# Mutating a minibinder against retinol-binding protein 2

A phenylalanine on a loop of retinol-binding protein 2 marked the site, beside a helix bearing a second phenylalanine, an alanine and an isoleucine. A 91-residue minibinder was mutated against this largely nonpolar surface. All structures and binding outcomes here were computed, and none was measured.

Target: MTRDQNGTWEMESNENFEGYMKALDIDFATRKIAVRLTQTKVIDQDGDNFKTKTTSTFRNYDVDFTVGVEFDEYTKSLDNRHVKALVTWEGDVLVCVQKGEKENRGWKQWIEGDKLYLELTCGDQVCRQVFKKK

Starting binder: SNYIMTPKDRKIRKKYMKIIKKLKKLIYRLRKEGKISKALFRLLKIILDLANGEENVGHIEGFMKIFREVLRDFLPNDPEVLQQLLDIANQ

Co-folded model of the target and the binder:
């Protein structure tokens, strides 16, 4: 079940989310509010087809993709940018590159035991999030 | 902090502190009366507490802008509650 990310995942830790948001030019007030909130991630996966919903009290973000198929992503309610996103498998790690205005933007997501790990990158900033299966 | 507060900024901040105090009292009452959800109450309280602890007027204004945005996003079908809160927030 190393590629199976299905489930409802509740955030357990969120390291350097402020640095990541600052690299995306997210405003001061939004950053200070967002770091106080926990997130829930719902992943509905069928093979390489993903439907994902990330929620908090403050804002929500939904993204659907197929591994290996580049798509246009609008980061609504995050930094509100248009990027070209491509998700691939590197072993059992789901790896996304988000091409656009910001350099070195992307994420890595994988399972270890009953936890989902998410690494968000923008520029020289890395945010590390850990979720526990509900 | 490197923020230097002018006499004009002190006056503006003082006005905001009075507005925030009124808003905090109102959201507590609305929550107790069940007129706003627990989730919305918690978010509004976070925003007001952050604004209340801030010295930089620009940062306070940023928090209050988001406060008003959250009200409009979460209460589109509760015009009486929305207007009560906005009447104070826009003083």
């Amino acid at each position: 079940m190393t590629r199976d990310q299905n489930g409802t995942w509740e955030m357990e830790s969120n390291e350097n989310f402020e640095g990541y948001m600052k690299a995306l030019d997210i405003d001061f007030a939004t950053r200070k509010i967002a770091v106080r909130l926990t997130q829930t991630k719902v992943i509905d996966q069928d093979g390489d087809n993903f439907k994902t919903k990330t929620t908090s009290t403050f804002r929500n973000y939904d993204v659907d993709f197929t591994v290996g198929v580049e798509f246009d992503e609008y980061t609504k309610s995050l930094d509100n940018r248009h990027v070209k996103a491509l998700v691939t498998w590197e072993g059992d790690v789901l790896v996304c590159v988000q091409k656009g205005e910001k350099e070195n933007r992307g994420w890595k997501q994988w399972i270890e035991g009953d936890k989902l790990y998410l690494e968000l990158t923008c520029g020289d900033q890395v945010c590390r999030q850990v979720f526990k299966k509900k | 902090s490197n923020y230097i507060m002018t006499p004009k900024d002190r006056k503006i901040r003082k006005k905001y502190m009075k507005i925030i105090k009124k808003l905090k009292k109102l959201i507590y009452r609305l929550r107790k009366e069940g007129k706003i959800s627990k989730a919305l109450f918690r978010l509004l309280k976070i925003i007001l507490d952050l604004a209340n602890g801030e010295e930089n007027v620009g940062h306070i204004e940023g928090f209050m802008k988001i406060f008003r945005e959250v009200l409009r996003d979460f209460l589109p079908n509760d015009p009486e509650v929305l207007q009560q809160l906005l009447d104070i927030a826009n003083q």

On binder helix 2, Leu43 lay against target Thr57 and Phe58, while Ile46, Ile47 and Leu50 together covered target Lys32, Ile33 and Arg36. On binder helix 3, His59, Phe63, Ile66 and Val70 formed a strip running from target Phe28 to Phe58. Each step mutated the best binder so far, called the reference.

## Step 1: R10K and K24T

Binder Arg10 and Lys24, on helix 1, had no steady contact with the target. Predicted binding improved over the start, and both mutations were kept. Neither new residue made steady contact either, and binder Leu43 lost target Thr57, so the contacts did not explain the gain.

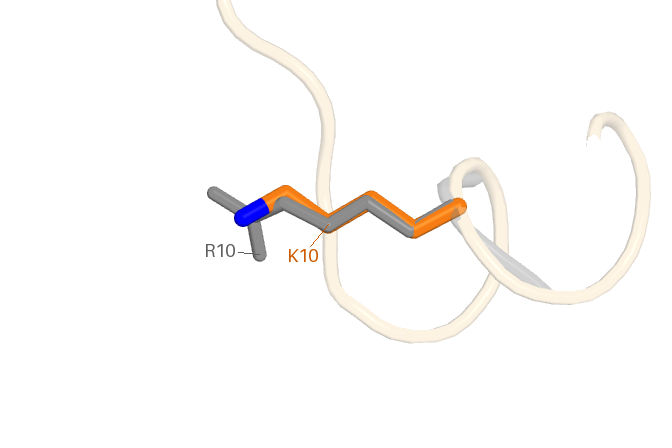
R10K, with no target residue near enough to draw; close-ups show old side chains in gray, new ones in orange and target residues in blue. Here and below, any dashes link polar atoms that lie close in one sampled model; only those that persist from model to model count as bonds in the text.

## Step 2: G62I and F63L

On binder helix 3, Gly62 grazed target Ala29, and Phe63 lay against target Phe28, Ala29, Lys32 and Ile33. The pair was expected to weaken the complex greatly and was dropped. The variant could not be placed reliably. Crowding at position 62, loss of the aromatic ring, or both may have been responsible.

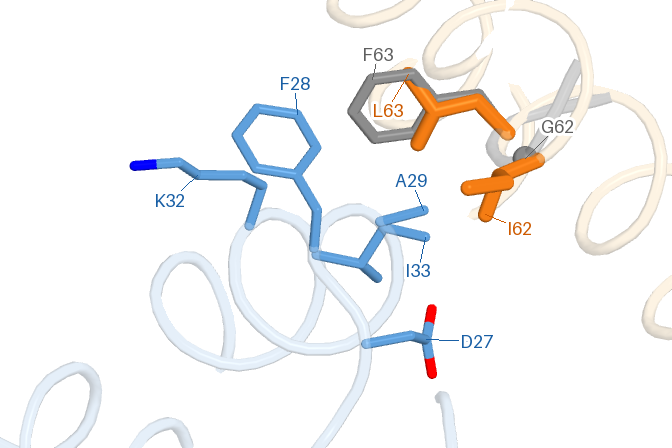
F63L and G62I laid onto the earlier design's pose, with target Asp27, Phe28, Ala29, Lys32 and Ile33.

## Step 3: E54G and F63Y

Glu54, in a binder loop, brushed target Phe28, which binder Phe63 also met. With these mutations, modelled binding was far weaker, and the reference stood. No dependable pose emerged. Glycine may have loosened the loop, or the tyrosine hydroxyl may have suited the nonpolar patch poorly.

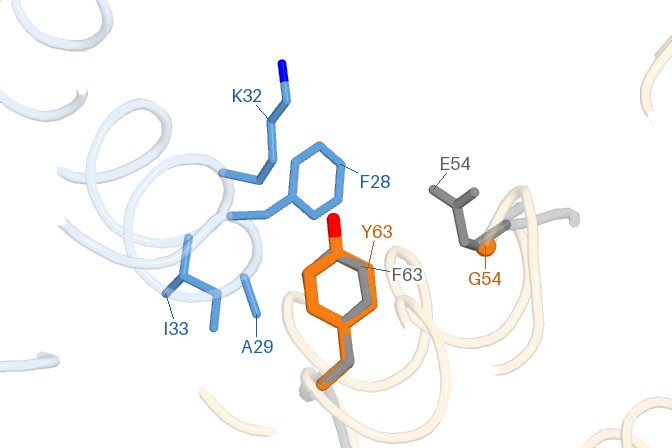
F63Y and E54G with target Phe28, Ala29, Lys32 and Ile33.

## Step 4: G62F and F63Y

Binder Gly62 just reached target Ala29, while binder Phe63 spanned the target helix. The prediction was much weaker binding, so neither mutation was kept. Phe62 met target Phe28, but Tyr63 held only target Phe28 and Ala29. Binder Ile66 lost target Thr30, and binder Leu43 regained target Thr57. The added bulk may have shifted helix 3.

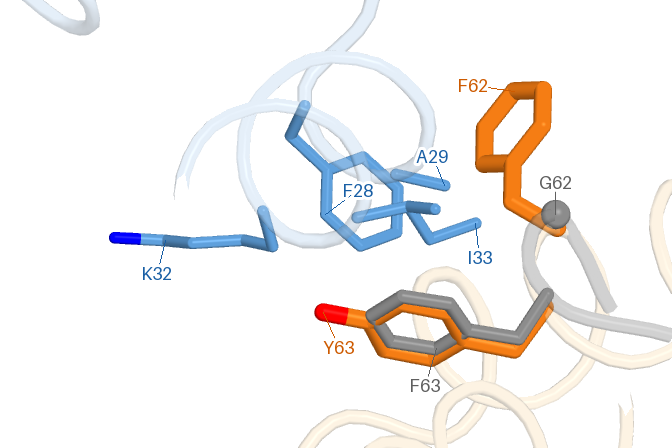
F63Y and G62F beside target Phe28, Ala29, Lys32 and Ile33.

## Step 5: F74I

Phe74, on binder helix 3, lightly touched target Thr57. F74I was expected to weaken the complex and was discarded. Isoleucine made the same faint contact, and binder Leu43 regained target Thr57, leaving no clear explanation at the interface.

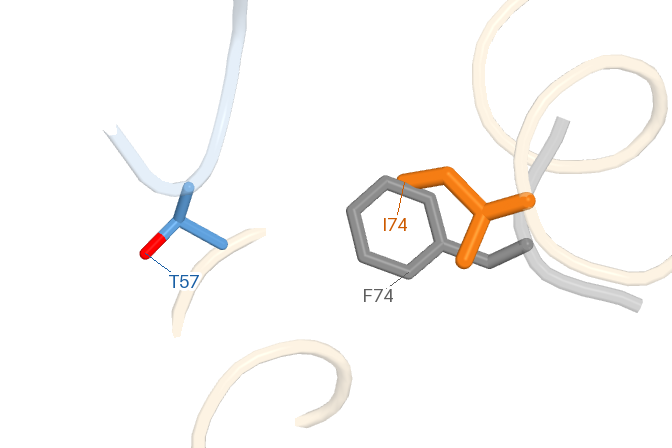
F74I beside target Thr57.

## Step 6: F63L and D78H

Binder Phe63 covered the target helix, whereas Asp78, in a binder loop, had no lasting target contact. When both were replaced, predicted binding weakened, and the reference stayed. Leu63 kept target Ala29 and Ile33 but lost Phe28 and Lys32, while binder Leu43 regained target Thr57. Leucine probably lacked the ring's reach, although D78H may have contributed.

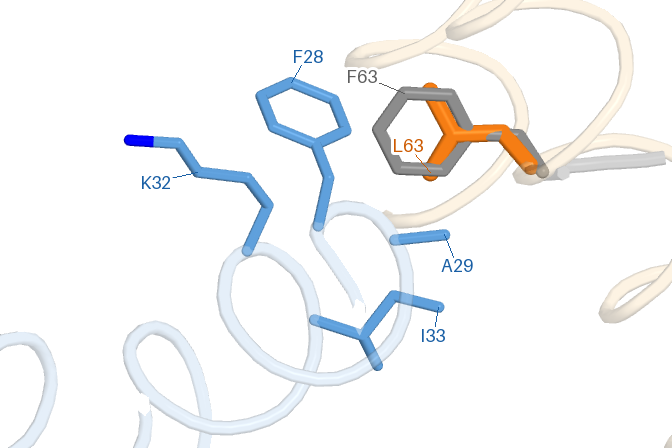
F63L with target Phe28, Ala29, Lys32 and Ile33.

## Step 7: E54D and D78H

Of these binder loop residues, Glu54 skimmed target Phe28 and Asp78 had no steady partner. Computed binding fell below the reference, and the pair was set aside. The contacts were essentially unchanged and did not account for the loss. D78H had also been present in step 6, but neither step isolated it.

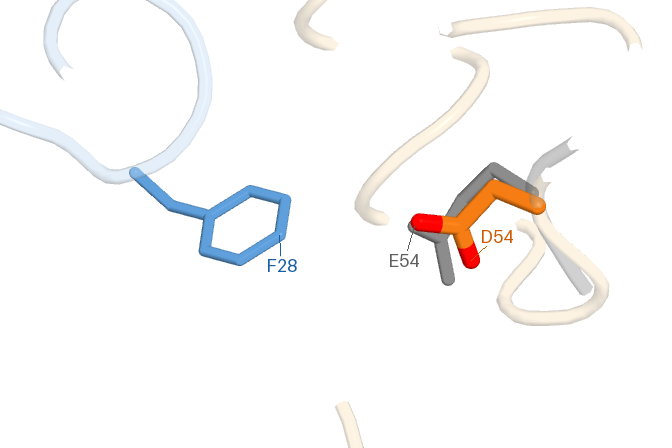
E54D beside target Phe28.

## Step 8: L43D and I66Y

Binder Leu43 rested on target Phe58, and binder Ile66 bridged target Ala29, Thr30, Ile33 and Phe58. The mutations were expected to weaken the complex severely and were rejected. Asp43 hydrogen-bonded to target Thr57, which binder Phe74 now also pressed against, but it left target Phe58. Tyr66 lost target Ala29 and Thr30. The new bond apparently could not repay the lost nonpolar packing.

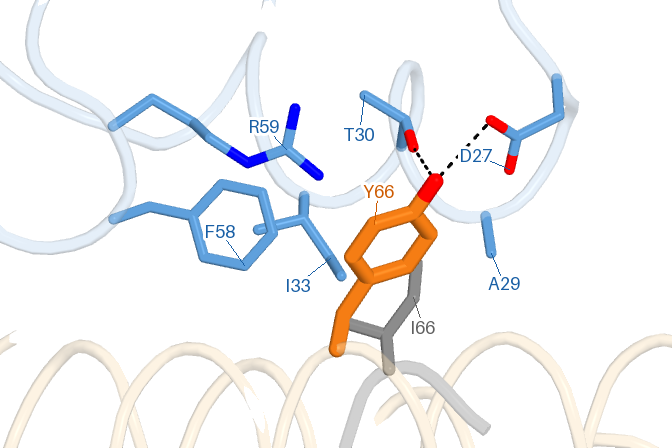
I66Y among target Ala29, Thr30, Ile33 and Phe58.

## Step 9: L43P

Leu43 reached target Phe58 from binder helix 2. With proline in its place, modelled binding was much weaker, so leucine stayed. Pro43 met target Thr57 instead of Phe58. Proline is shorter and lacks the backbone NH that bonds within a helix, so it may have harmed both packing and helix shape.

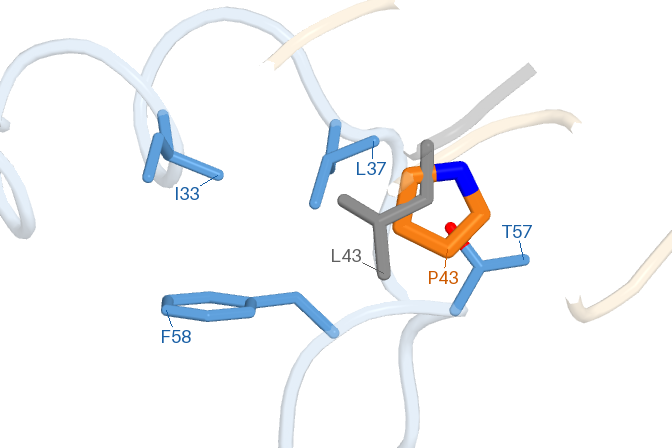
L43P with target Ile33, Leu37, Thr57 and Phe58.

## Step 10: F63Q and F74V

Binder Phe63 lay across the target helix, and binder Phe74 grazed target Thr57. Predicted binding dropped far below the reference, which was retained. Gln63 held only target Ala29 and Val74 had no steady contact, though binder Leu43 regained target Thr57. A polar amide was probably a poor substitute for the broad ring at 63, but F74V could have shared the cost.

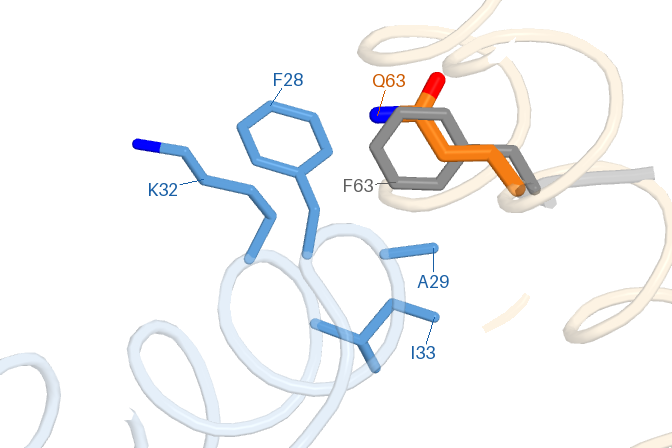
F63Q with target Phe28, Ala29, Lys32 and Ile33.

## Step 11: L43Q

Binder Leu43 sat against the ring of target Phe58. L43Q was expected to weaken the complex and was not kept. Gln43 still reached that ring, but binder Val70 lost it. Glutamine's length may explain a smaller penalty than proline's, while its polarity probably unsettled the hydrophobic cluster.

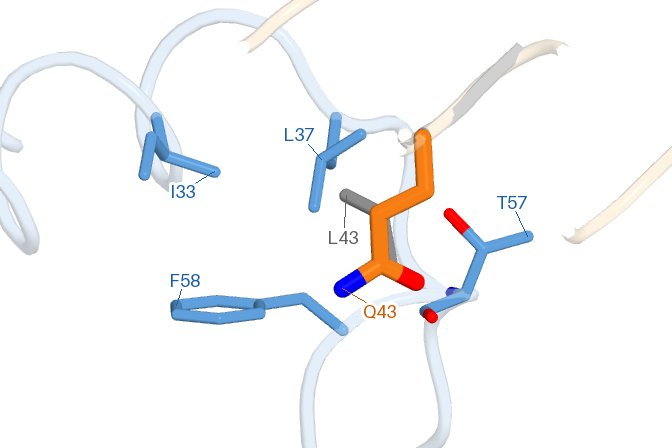
L43Q with target Ile33, Leu37, Thr57 and Phe58.

## Step 12: L50S and F63N

Leu50, on binder helix 2, contacted target Lys32, Ile33 and Arg36, overlapping the patch under binder Phe63. When both were mutated, computed binding weakened sharply, and the variant was dropped. Its position on the target was uncertain. The small polar side chains probably removed too much hydrophobic surface.

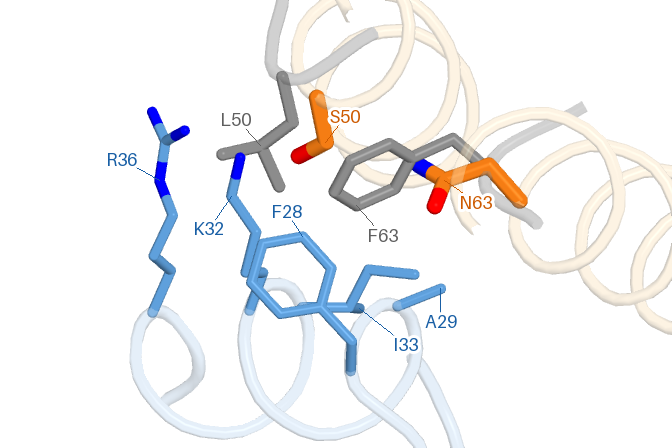
F63N and L50S with target Phe28, Ala29, Lys32, Ile33 and Arg36.

## Step 13: L43S and F63L

Binder Leu43 met target Phe58, and binder Phe63 met the target helix. The prediction was far weaker binding, and the reference held. No reliable pose was found. Shrinking both side chains may have loosened the hold on the target's loop and helix at once.

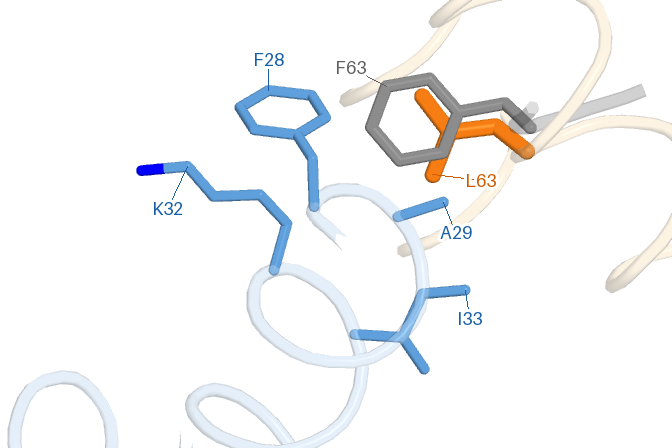
F63L beside target Phe28, Ala29, Lys32 and Ile33.

## Step 14: H59M and F63Y

His59 and Phe63, on binder helix 3, both leaned on target Phe28. The pair was expected to weaken the complex greatly and was discarded. Met59 retained that contact, while Tyr63 kept target Phe28, Ala29 and Lys32 but lost Ile33. As in step 4, the hydroxyl may have displaced the ring, though H59M could also have mattered.

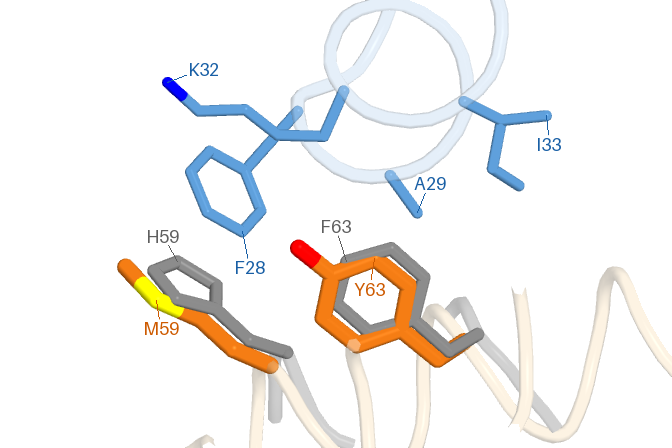
F63Y and H59M with target Phe28, Ala29, Lys32 and Ile33.

## Step 15: E69Q

Glu69, on binder helix 3, made a glancing contact with target Arg59. When E69Q was introduced, predicted binding improved, and the variant became the reference. Gln69 had no steady target contact. Removing a negative charge near an arginine is not an obvious benefit, and the contacts left the gain unexplained.

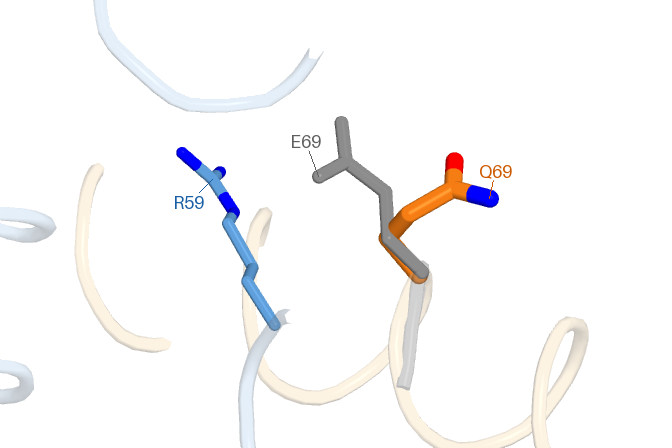
E69Q beside target Arg59.

## Step 16: E54M and V70L

Binder Glu54 brushed target Phe28, and Val70, on binder helix 3, rested on target Phe58. Computed binding was far weaker than the reference, so both mutations were dropped. Met54 settled against target Phe28, and Leu70 still met target Phe58. The contacts alone gave no reason, though the larger leucine may have fitted poorly or methionine may have disturbed the loop.

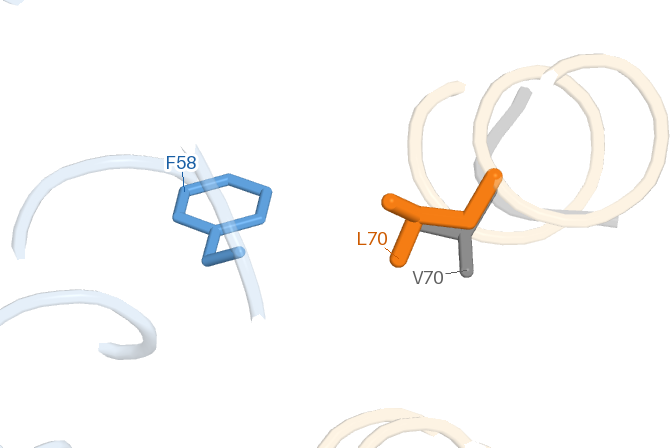
V70L beside target Phe58.

## Step 17: A39Y and L50W

On binder helix 2, Ala39 just reached target Thr57, and Leu50 covered target Lys32, Ile33 and Arg36. These mutations were expected to weaken the complex severely and were rejected. Tyr39 remained marginal. Trp50 lay against target Lys32 and hydrogen-bonded to its backbone, but lost target Ile33 and Arg36, suggesting that the indole was too bulky for leucine's place.

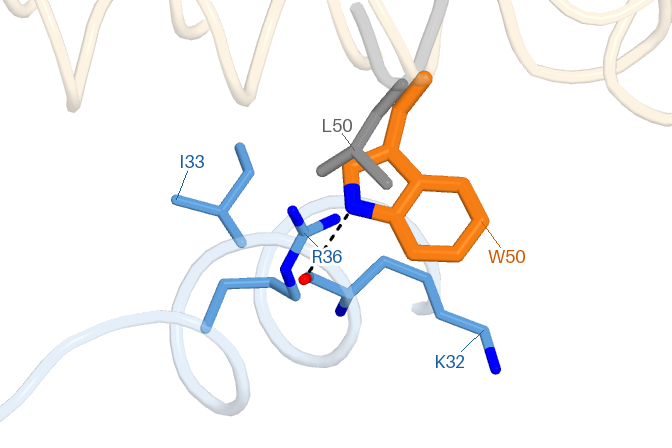
L50W with target Lys32, Ile33 and Arg36.

## Step 18: I66L

Ile66, on binder helix 3, touched target Ala29, Thr30, Ile33 and Phe58. With leucine there, modelled binding was much weaker, and isoleucine stayed. Leu66 lost target Thr30, and binder Phe63 lost target Ile33. Since these side chains are isomers, shape was the likely cause, with isoleucine's branch near the backbone fitting the site better.

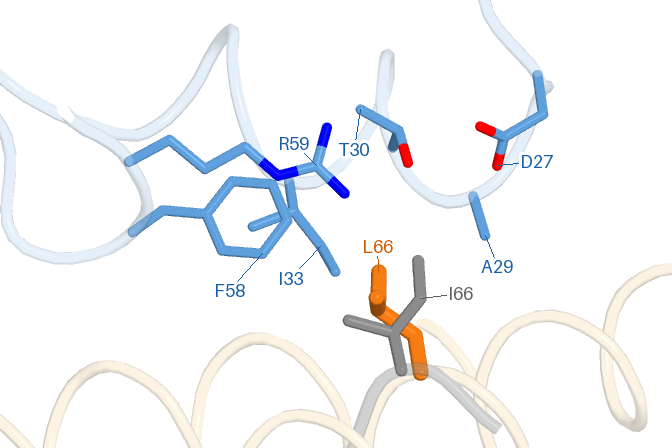
I66L among target Ala29, Thr30, Ile33 and Phe58.

## Step 19: R42H and F74R

Arg42, on binder helix 2, had no steady target contact, and binder Phe74 skimmed target Thr57. Predicted binding improved over the reference, and both mutations were kept. His42 grazed target Leu37, while Arg74 hydrogen-bonded to the backbone of target Thr57. A long donor plausibly suited this edge, offering a bond that phenylalanine, isoleucine and valine could not, but F74R was not tested alone.

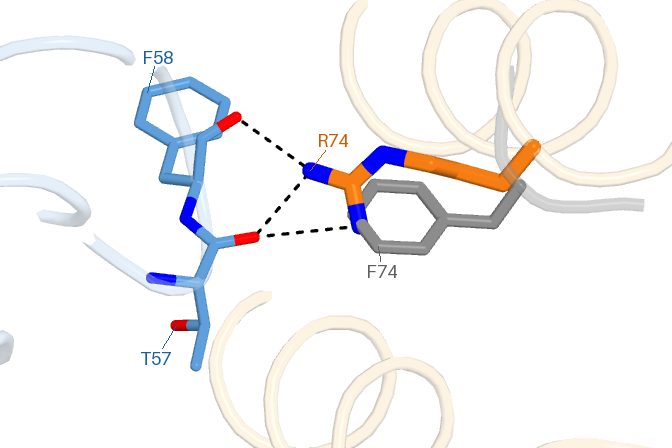
F74R with target Thr57 and Phe58.

## The final design

The best design came from step 19 and carried R10K, K24T, R42H, E69Q and F74R. It was predicted to bind far better than the start. Its confidently modelled interface had all the original packing, including binder Leu43 on target Thr57, plus the hydrogen bond from binder Arg74.

Final binder: SNYIMTPKDKKIRKKYMKIIKKLTKLIYRLRKEGKISKALFHLLKIILDLANGEENVGHIEGFMKIFRQVLRDRLPNDPEVLQQLLDIANQ

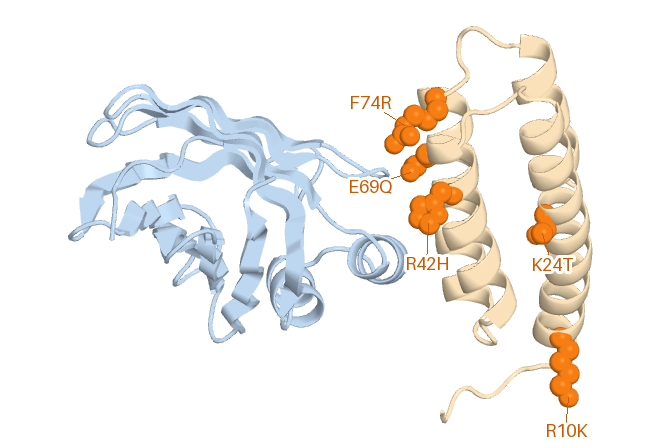
The final complex, with the target in pale blue, the binder in pale orange and side chains that differ from the start as orange spheres.

## What this target wants from a binder

The predictions favored a closely fitted hydrophobic face. At its center, binder Phe63 spanned target Phe28, Ala29, Lys32 and Ile33, and the β-branched binder Ile66 linked that helix to target Phe58. Even leucine was a costly replacement at 66. Every variant lacking Phe63 fared worse, although each carried a second mutation.

Around that center, the predictions favored modest aliphatic side chains: binder Leu43 and Val70 on target Phe58, and binder Leu50 across target Lys32, Ile33 and Arg36. Of these, only Leu43 was mutated alone. Binder Ile46, Ile47 and His59 completed the face, but their individual preferences were not established. At the edge, the favored design had a long hydrogen-bond donor at binder position 74, reaching the backbone of target Thr57.

The predictions went against proline or polar residues at binder position 43, and against variants that shrank, enlarged or added polarity to the central side chains. New hydrogen bonds accompanied a predicted gain only when the nonpolar packing stayed intact.